User: The target is the signaling pathway modulator ZraP from Xanthomonadales, possibly just one domain of it: MKTTFLMMLLAVSTTTAATETPSTYAGEQTREIKALSPERVAGLLAGAGLGLAKAAELNRYPGPMHVLELAADLGLSDEQVEATRALRAEVVSNAKALGAELVAAETELDALFRSGEASTSRVDELVQSIGALEARLRAVHLNAHVAQRDVLTAEQVERYVQLRGYGDSHDHHGHHRHHNHHH

The starting design is a 65-residue minibinder: DDEQEELFEEFVREHVQEYLDRSELKKFEKFFEKAYEERRRKGIKTPFTEEEMRQIFIEFLPLMV

Predicted starting complex, target first:
């Protein structure tokens, strides 16, 4: 019984021809879409933000998701809550649709190379389509932040900035909340 | 316990942190802790593998939106 476990450990130790470091791509050749991590595919299909609205978030344009989470602390009216929920629902719906199109386009690009018959004209066409989808997806997230700021008062925006830890009160906070870069 | 925490921190550093802001990371941490508690309740004493942690993150992403 215990001898069997020892034999399994010996089988693992046969491994090591580590005279050369494999490519940083090693292991990725088995992915469904080789250029996209499973994490990125899942995020695109879920309509997740994936950091796409960072330019808005860090420049005093709050996003609907975190505004809803902070609704009580921000003192949102019922009308502001409903408007924010509508924005969130619209963003998620549009981001899911574009995310699915982007995954499909990347799948097509992967299939083109797998076929062995890629041409520069086909690559250019697919990459331009992918680029346009990426731009539209990022715009969906950024424009949600633009619309969200219009729902809030200036005081609520300022409160949001402080609650999220982006704040700069008086000449710059001397608190432990120094310029943390938001990921 | 400590082994699982170290493996989780490495997983986050390598596969997660570029996709989540700090507050979203805290939500993922709580989601992960719940999954780990369930693993322990089922009597499984080994840490999650990288693939298991990946699956947990993939399950988390729709909940974040």
């Amino acid at each position: 019984m215990k001898t069997t476990f020892l034999m399994m450990l010996l089988a693992v130790s046969t491994t090591t021809a580590a005279t050369e470091t494999p490519s940083t791509y090693a292991g990725e050749q088995t992915r469904e879409i080789k250029a996209l991590s499973p994490e990125r595919v899942a995020g695109l299909l879920a309509g997740a933000g994936l950091g796409l609205a960072k330019a808005a978030e860090l420049n005093r344009y709050p996003g609907p998701m975190h505004v809803l989470e902070l609704a009580a602390d921000l003192g949102l009216s019922d009308e502001q809550v409903e408007a924010t929920r509508a924005l969130r629902a619209e963003v998620v719906s549009n981001a899911k649709a574009l995310g699915a199109e982007l995954v499909a386009a990347e799948t097509e690009l992967d299939a083109l190379f797998r076929s062995g018959e890629a041409s520069t004209s086909r690559v250019d066409e697919l990459v331009q389509s992918i680029g346009a989808l990426e731009a539209r997806l990022r715009a969906v997230h950024l424009n949600a932040h633009v619309a969200q700021r219009d729902v809030l008062t200036a005081e609520q925006v300022e409160r949001y900035v402080q609650l999220r830890g982006y704040g700069d009160s008086h000449d710059h906070h001397g608190h432990h909340r120094h310029h943390n870069h938001h990921h | 316990d400590d082994e699982q925490e170290e493996l989780f921190e490495e997983f986050v550093r390598e596969h997660v942190q570029e996709y989540l802001d700090r507050s979203e990371l805290k939500k993922f941490e709580k989601f992960f802790e719940k999954a780990y508690e369930e693993r322990r309740r089922k009597g499984i004493k080994t840490p999650f593998t990288e693939e298991e942690m990946r699956q947990i993150f993939i399950e988390f992403l729709p909940l974040m939106v």

Where does it sit?

Model: Its first and third helices meet the target around E39, A42 and L50. The loop after helix 1 and the start of helix 2 face target H66, E69 and R164, while the binder's tail reaches R88 and V92. Every structure and outcome here is computed, and none is measured.

User: What happens in the first trial, F to N at binder position 57?

Model: F57, in helix 3, rests against target E39. The variant ranks lower and cannot be placed reliably on the target. A small polar amide probably cannot replace the ring's broad surface. The start remains the parent sequence, the best design so far.

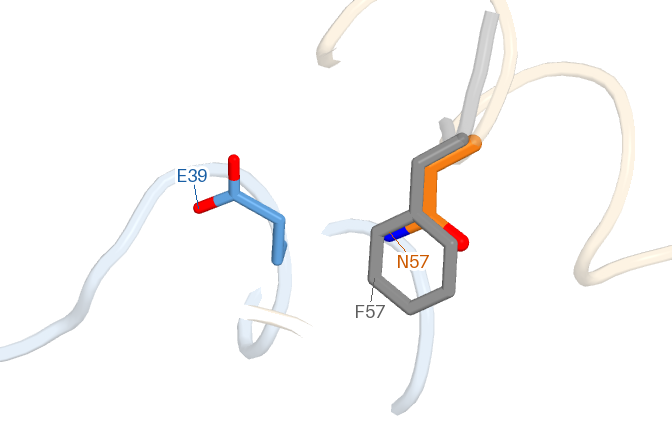
F to N at position 57 beside target E39, with the old side chain gray, the new one orange and target residues blue. The close-ups each come from a single predicted structure, whose polar contacts are dashed; the text follows the consensus of the predictions, so the two can differ.

User: And Y to R at position 19?

Model: Y19, in helix 1, hydrogen-bonds to target S37 and touches E39, R40 and L50. Predicted binding is weaker, with no dependable binding mode. A positive charge may sit poorly beside R40 and the nonpolar L50.

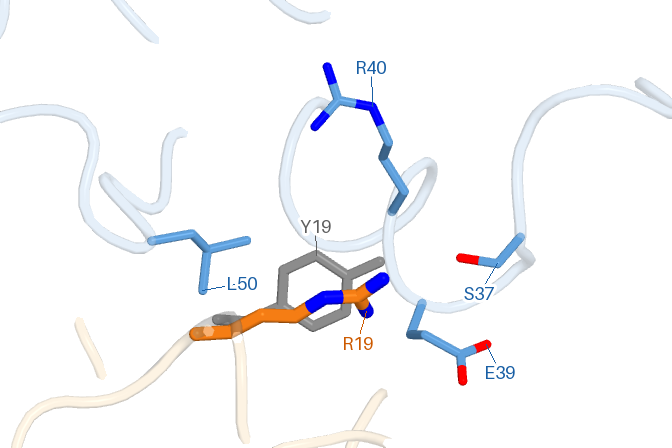
Y to R at position 19, with target S37, E39, R40 and L50.

User: What about F to Y at position 11?

Model: F11, in helix 1, only grazes target E39. Predicted affinity increases greatly, and this becomes the parent sequence. Y11 lies against E39 and hydrogen-bonds to it, likely because the added hydroxyl can reach the carboxylate. Meanwhile, binder Y19 loses its contacts with S37 and E39.

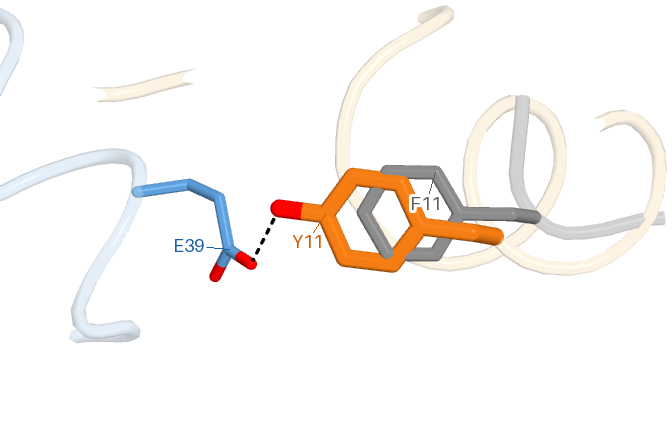
F to Y at position 11, with target E39.

User: How does L to F at position 61 fare?

Model: L61, in helix 3, touches target A42. The ranking is essentially unchanged, so leucine stays. The ring also reaches G43, A48 and L50, and binder I58 and P62 pick up P38 and A46, but the extra contact brings no evident benefit.

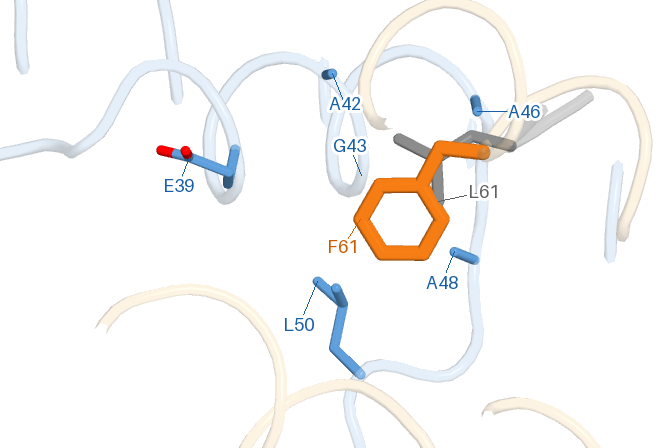
L to F at position 61, with target A42, G43, A48 and L50.

User: What does Y to R at position 11 do?

Model: Y11 holds target E39 through its ring and hydroxyl. The variant is predicted to bind far worse, and its placement is uncertain. Arginine could in principle pair with glutamate, so the ring's shape seems to matter more than opposite charge.

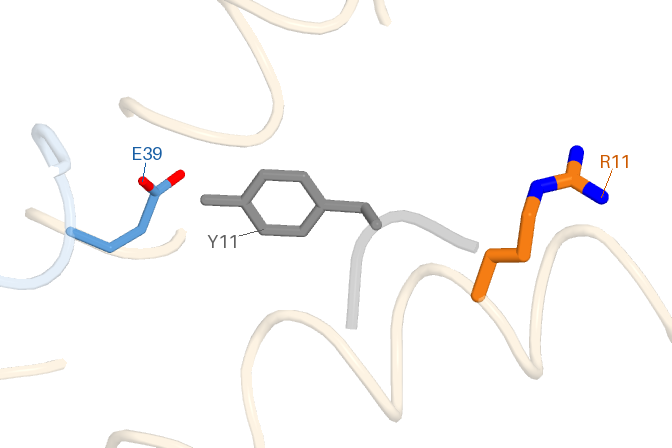
Y to R at position 11, overlaid on the parent's pose, with target E39.

User: And D to S at position 21?

Model: D21, in the loop after helix 1, forms a salt bridge with target R164. Predicted affinity decreases. Serine finds no lasting partner and the binder repositions, though Y19 regains its hydrogen bond to S37. Losing the charge pair is the likely cost.

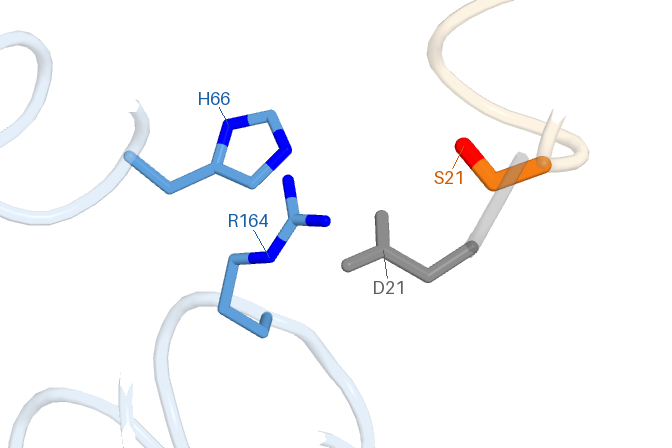
D to S at position 21, with target H66 and R164.

User: What about Y to A at position 11?

Model: The parent's tyrosine lies against target E39 and hydrogen-bonds to it. With alanine, predicted binding is much weaker and no reliable complex emerges. A methyl group presumably replaces neither the ring nor the hydroxyl.

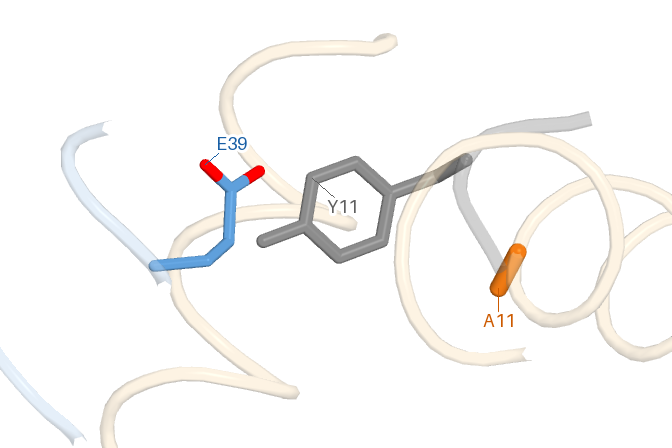
Y to A at position 11, with target E39.

User: How about S to R at position 23?

Model: S23, in helix 2, hydrogen-bonds to target R164. This mutation ranks lower. Arginine touches R164 without that bond, plausibly crowding the site and bringing like charges together.

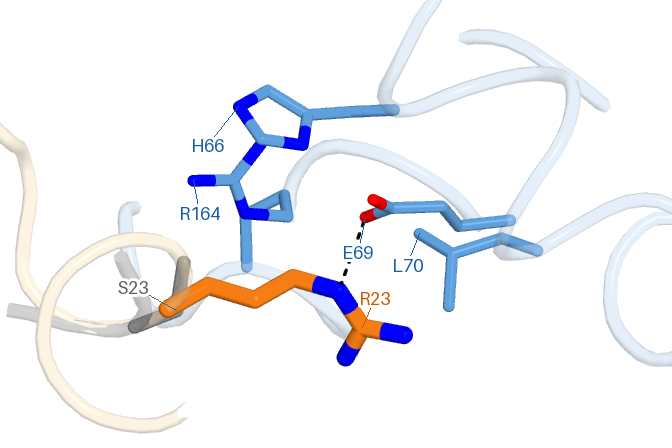
S to R at position 23, with target H66, E69 and R164.

User: What follows from Y to L at position 19?

Model: In the parent sequence, Y19 touches target R40 and L50. Predicted affinity increases, so L19 joins Y11 in the new parent sequence. The binder resettles, and leucine contacts E39 as well as R40 and L50. With the S37 hydrogen bond already gone, a compact nonpolar side chain may fit better against L50 and the carbon stretches of the charged residues.

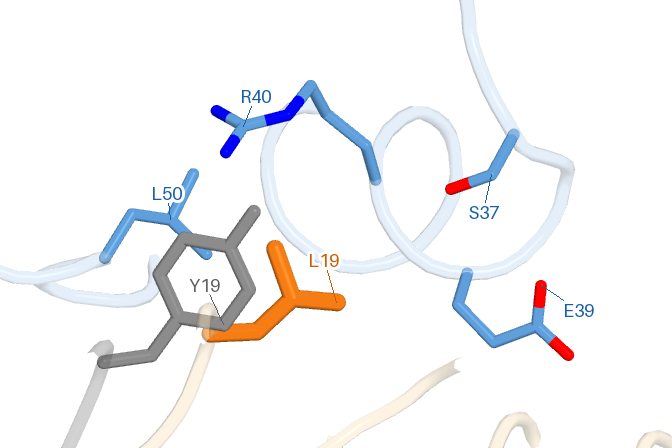
Y to L at position 19, with target E39, R40 and L50.

User: And S to A at position 23?

Model: The serine hydroxyl bonds to target R164. Predicted binding is about the same, and serine is retained. Alanine only brushes H66 and R164, suggesting that the bond is dispensable and that arginine's problem here is bulk or charge.

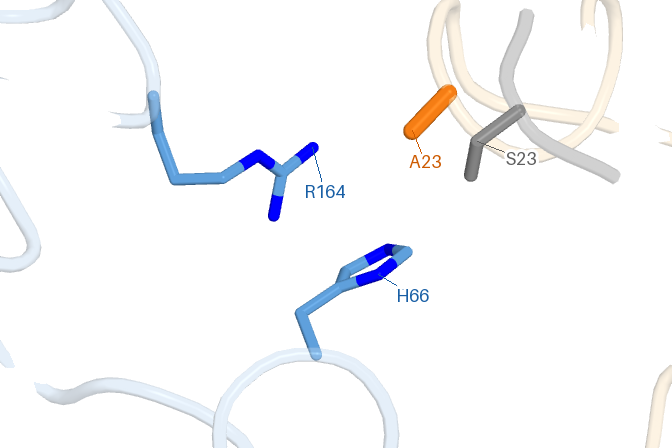
S to A at position 23, with target H66 and R164.

User: What about D to H at position 21?

Model: In this parent, D21 hydrogen-bonds to target H66 and pairs with R164. The variant is predicted to bind worse. Histidine merely skims L58 and Y166, probably because it lacks the charge to hold R164. As the binder moves, its L61 gains target G43 and its V65 loses G47.

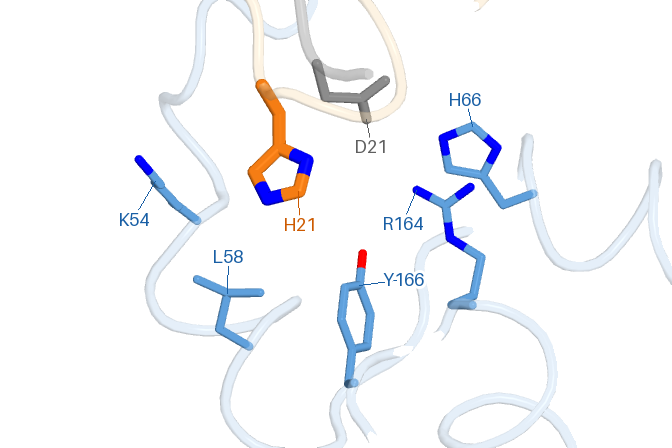
D to H at position 21, with target L58, H66, R164 and Y166.

User: How does R to N at position 13 fare?

Model: R13, in helix 1, leans on target L9. The ranking holds level, and the mutation is not kept. Asparagine makes no persistent contact, so touching L9 appears to matter little.

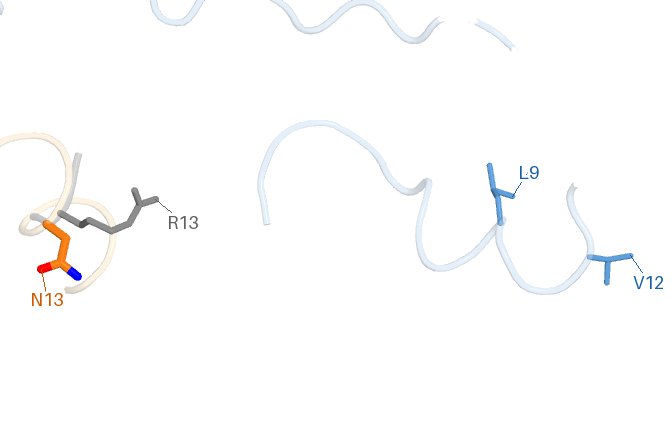
R to N at position 13, with target L9 and V12.

User: And R to M at position 13?

Model: This replaces the same arginine next to target L9. Predicted affinity hardly changes, leaving the parent sequence in place. Although long and nonpolar, methionine does not settle against the target.

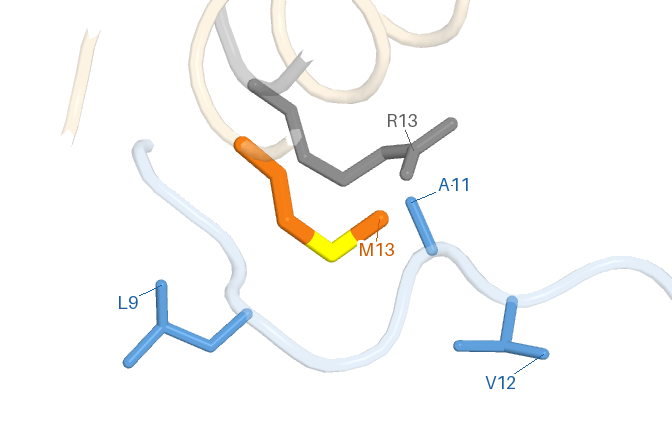
R to M at position 13, with target L9, A11 and V12.

User: What does D to L at position 21 do?

Model: The aspartate engages target H66 and R164. Predicted binding is weaker. Leucine touches K54 instead, and in the altered arrangement binder L61 gains G43 while binder E24 loses M65. Serine, histidine and leucine all lack a negative charge, the likely common cause.

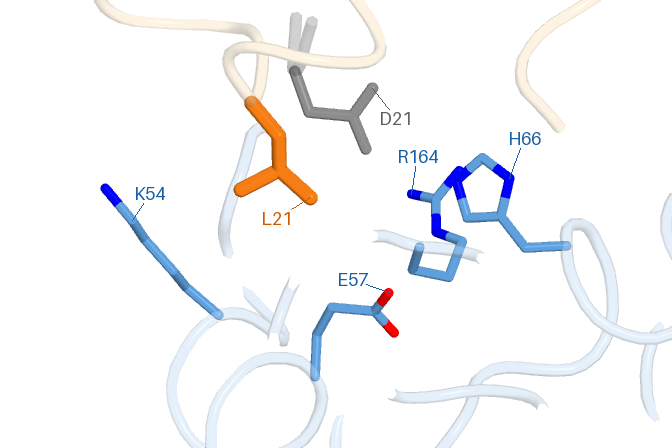
D to L at position 21, with target K54, H66 and R164.

User: What about E to A at position 29?

Model: E29, in helix 2, has no regular partner on the target. The variant ranks about equally and is not adopted. Alanine has no partner either, consistent with a position outside the interface.

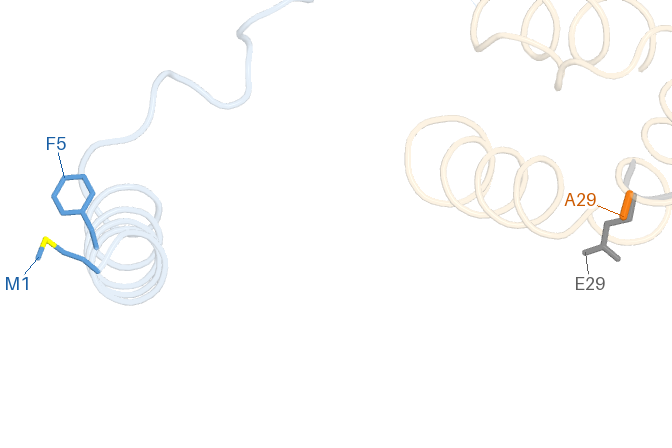
E to A at position 29, with target M1 and F5.

User: And F to R at position 57?

Model: The ring lies against target E39. Predicted affinity decreases sharply, and the binder has no trustworthy placement. Together with the asparagine result, this suggests a need for nonpolar bulk, even beside an acidic residue.

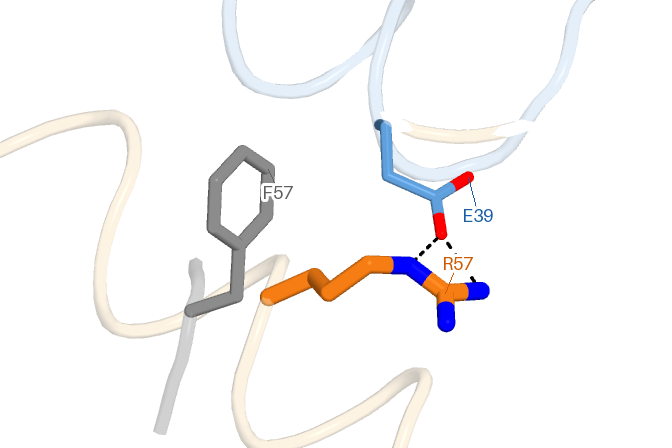
F to R at position 57, with target E39.

User: How about R to L at position 13?

Model: The parent's arginine touches target L9. Predicted binding is much the same, so arginine stays. The binder sits somewhat differently and leucine keeps no stable contact, again pointing to a tolerant position.

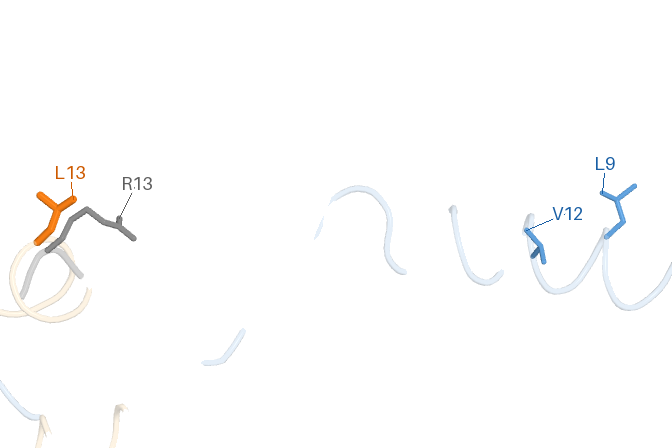
R to L at position 13, with target L9 and V12.

User: What happens with F to P at position 8?

Model: F8, in helix 1, rests against target F5. The variant ranks lower. The contact disappears and the binder moves. Proline both removes the ring and tends to disrupt helices, and either could be responsible.

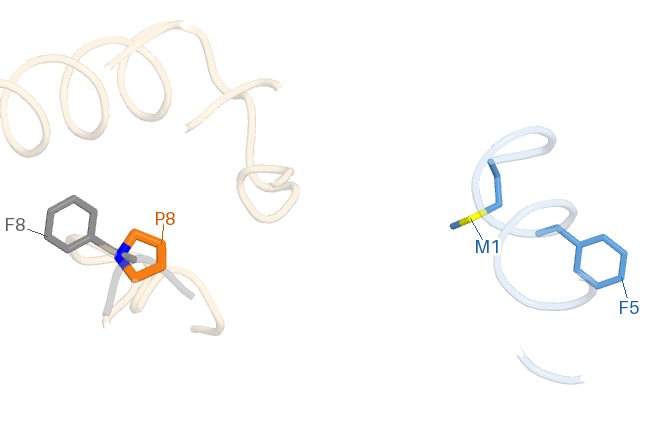
F to P at position 8, with target M1 and F5.

User: Which design is best overall?

Model: The one combining F to Y at position 11 with Y to L at position 19. It ranks far higher than the start, and its interface is predicted with confidence: DDEQEELFEEYVREHVQELLDRSELKKFEKFFEKAYEERRRKGIKTPFTEEEMRQIFIEFLPLMV

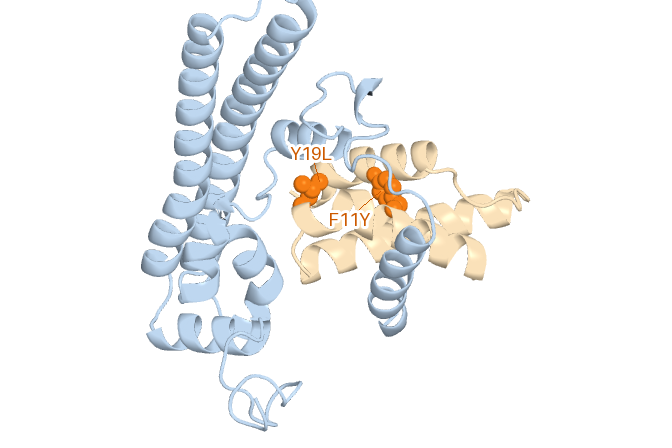
The whole final complex, with the target pale blue, the binder pale orange and side chains that differ from the start as orange spheres.

User: What does this target want from a binder?

Model: The predictions favor surrounding target E39 with large, uncharged side chains: tyrosine at binder position 11 for its ring and hydrogen bond, phenylalanine at 57, and leucine at 19, which also meets R40 and L50. They favor aspartate at 21 for target H66 and R164, a small residue at 23, and keeping F8 against target F5.

Binder positions 13, 29 and 61 tolerate the substitutions tried, without gain. The salt bridges from binder K27 to target E69 and binder R54 to target E39 appear in the final model but are untested.

The predictions argue against arginine at 11, 19, 23 or 57, alanine at 11, asparagine at 57, proline at 8, and removing the negative charge at 21.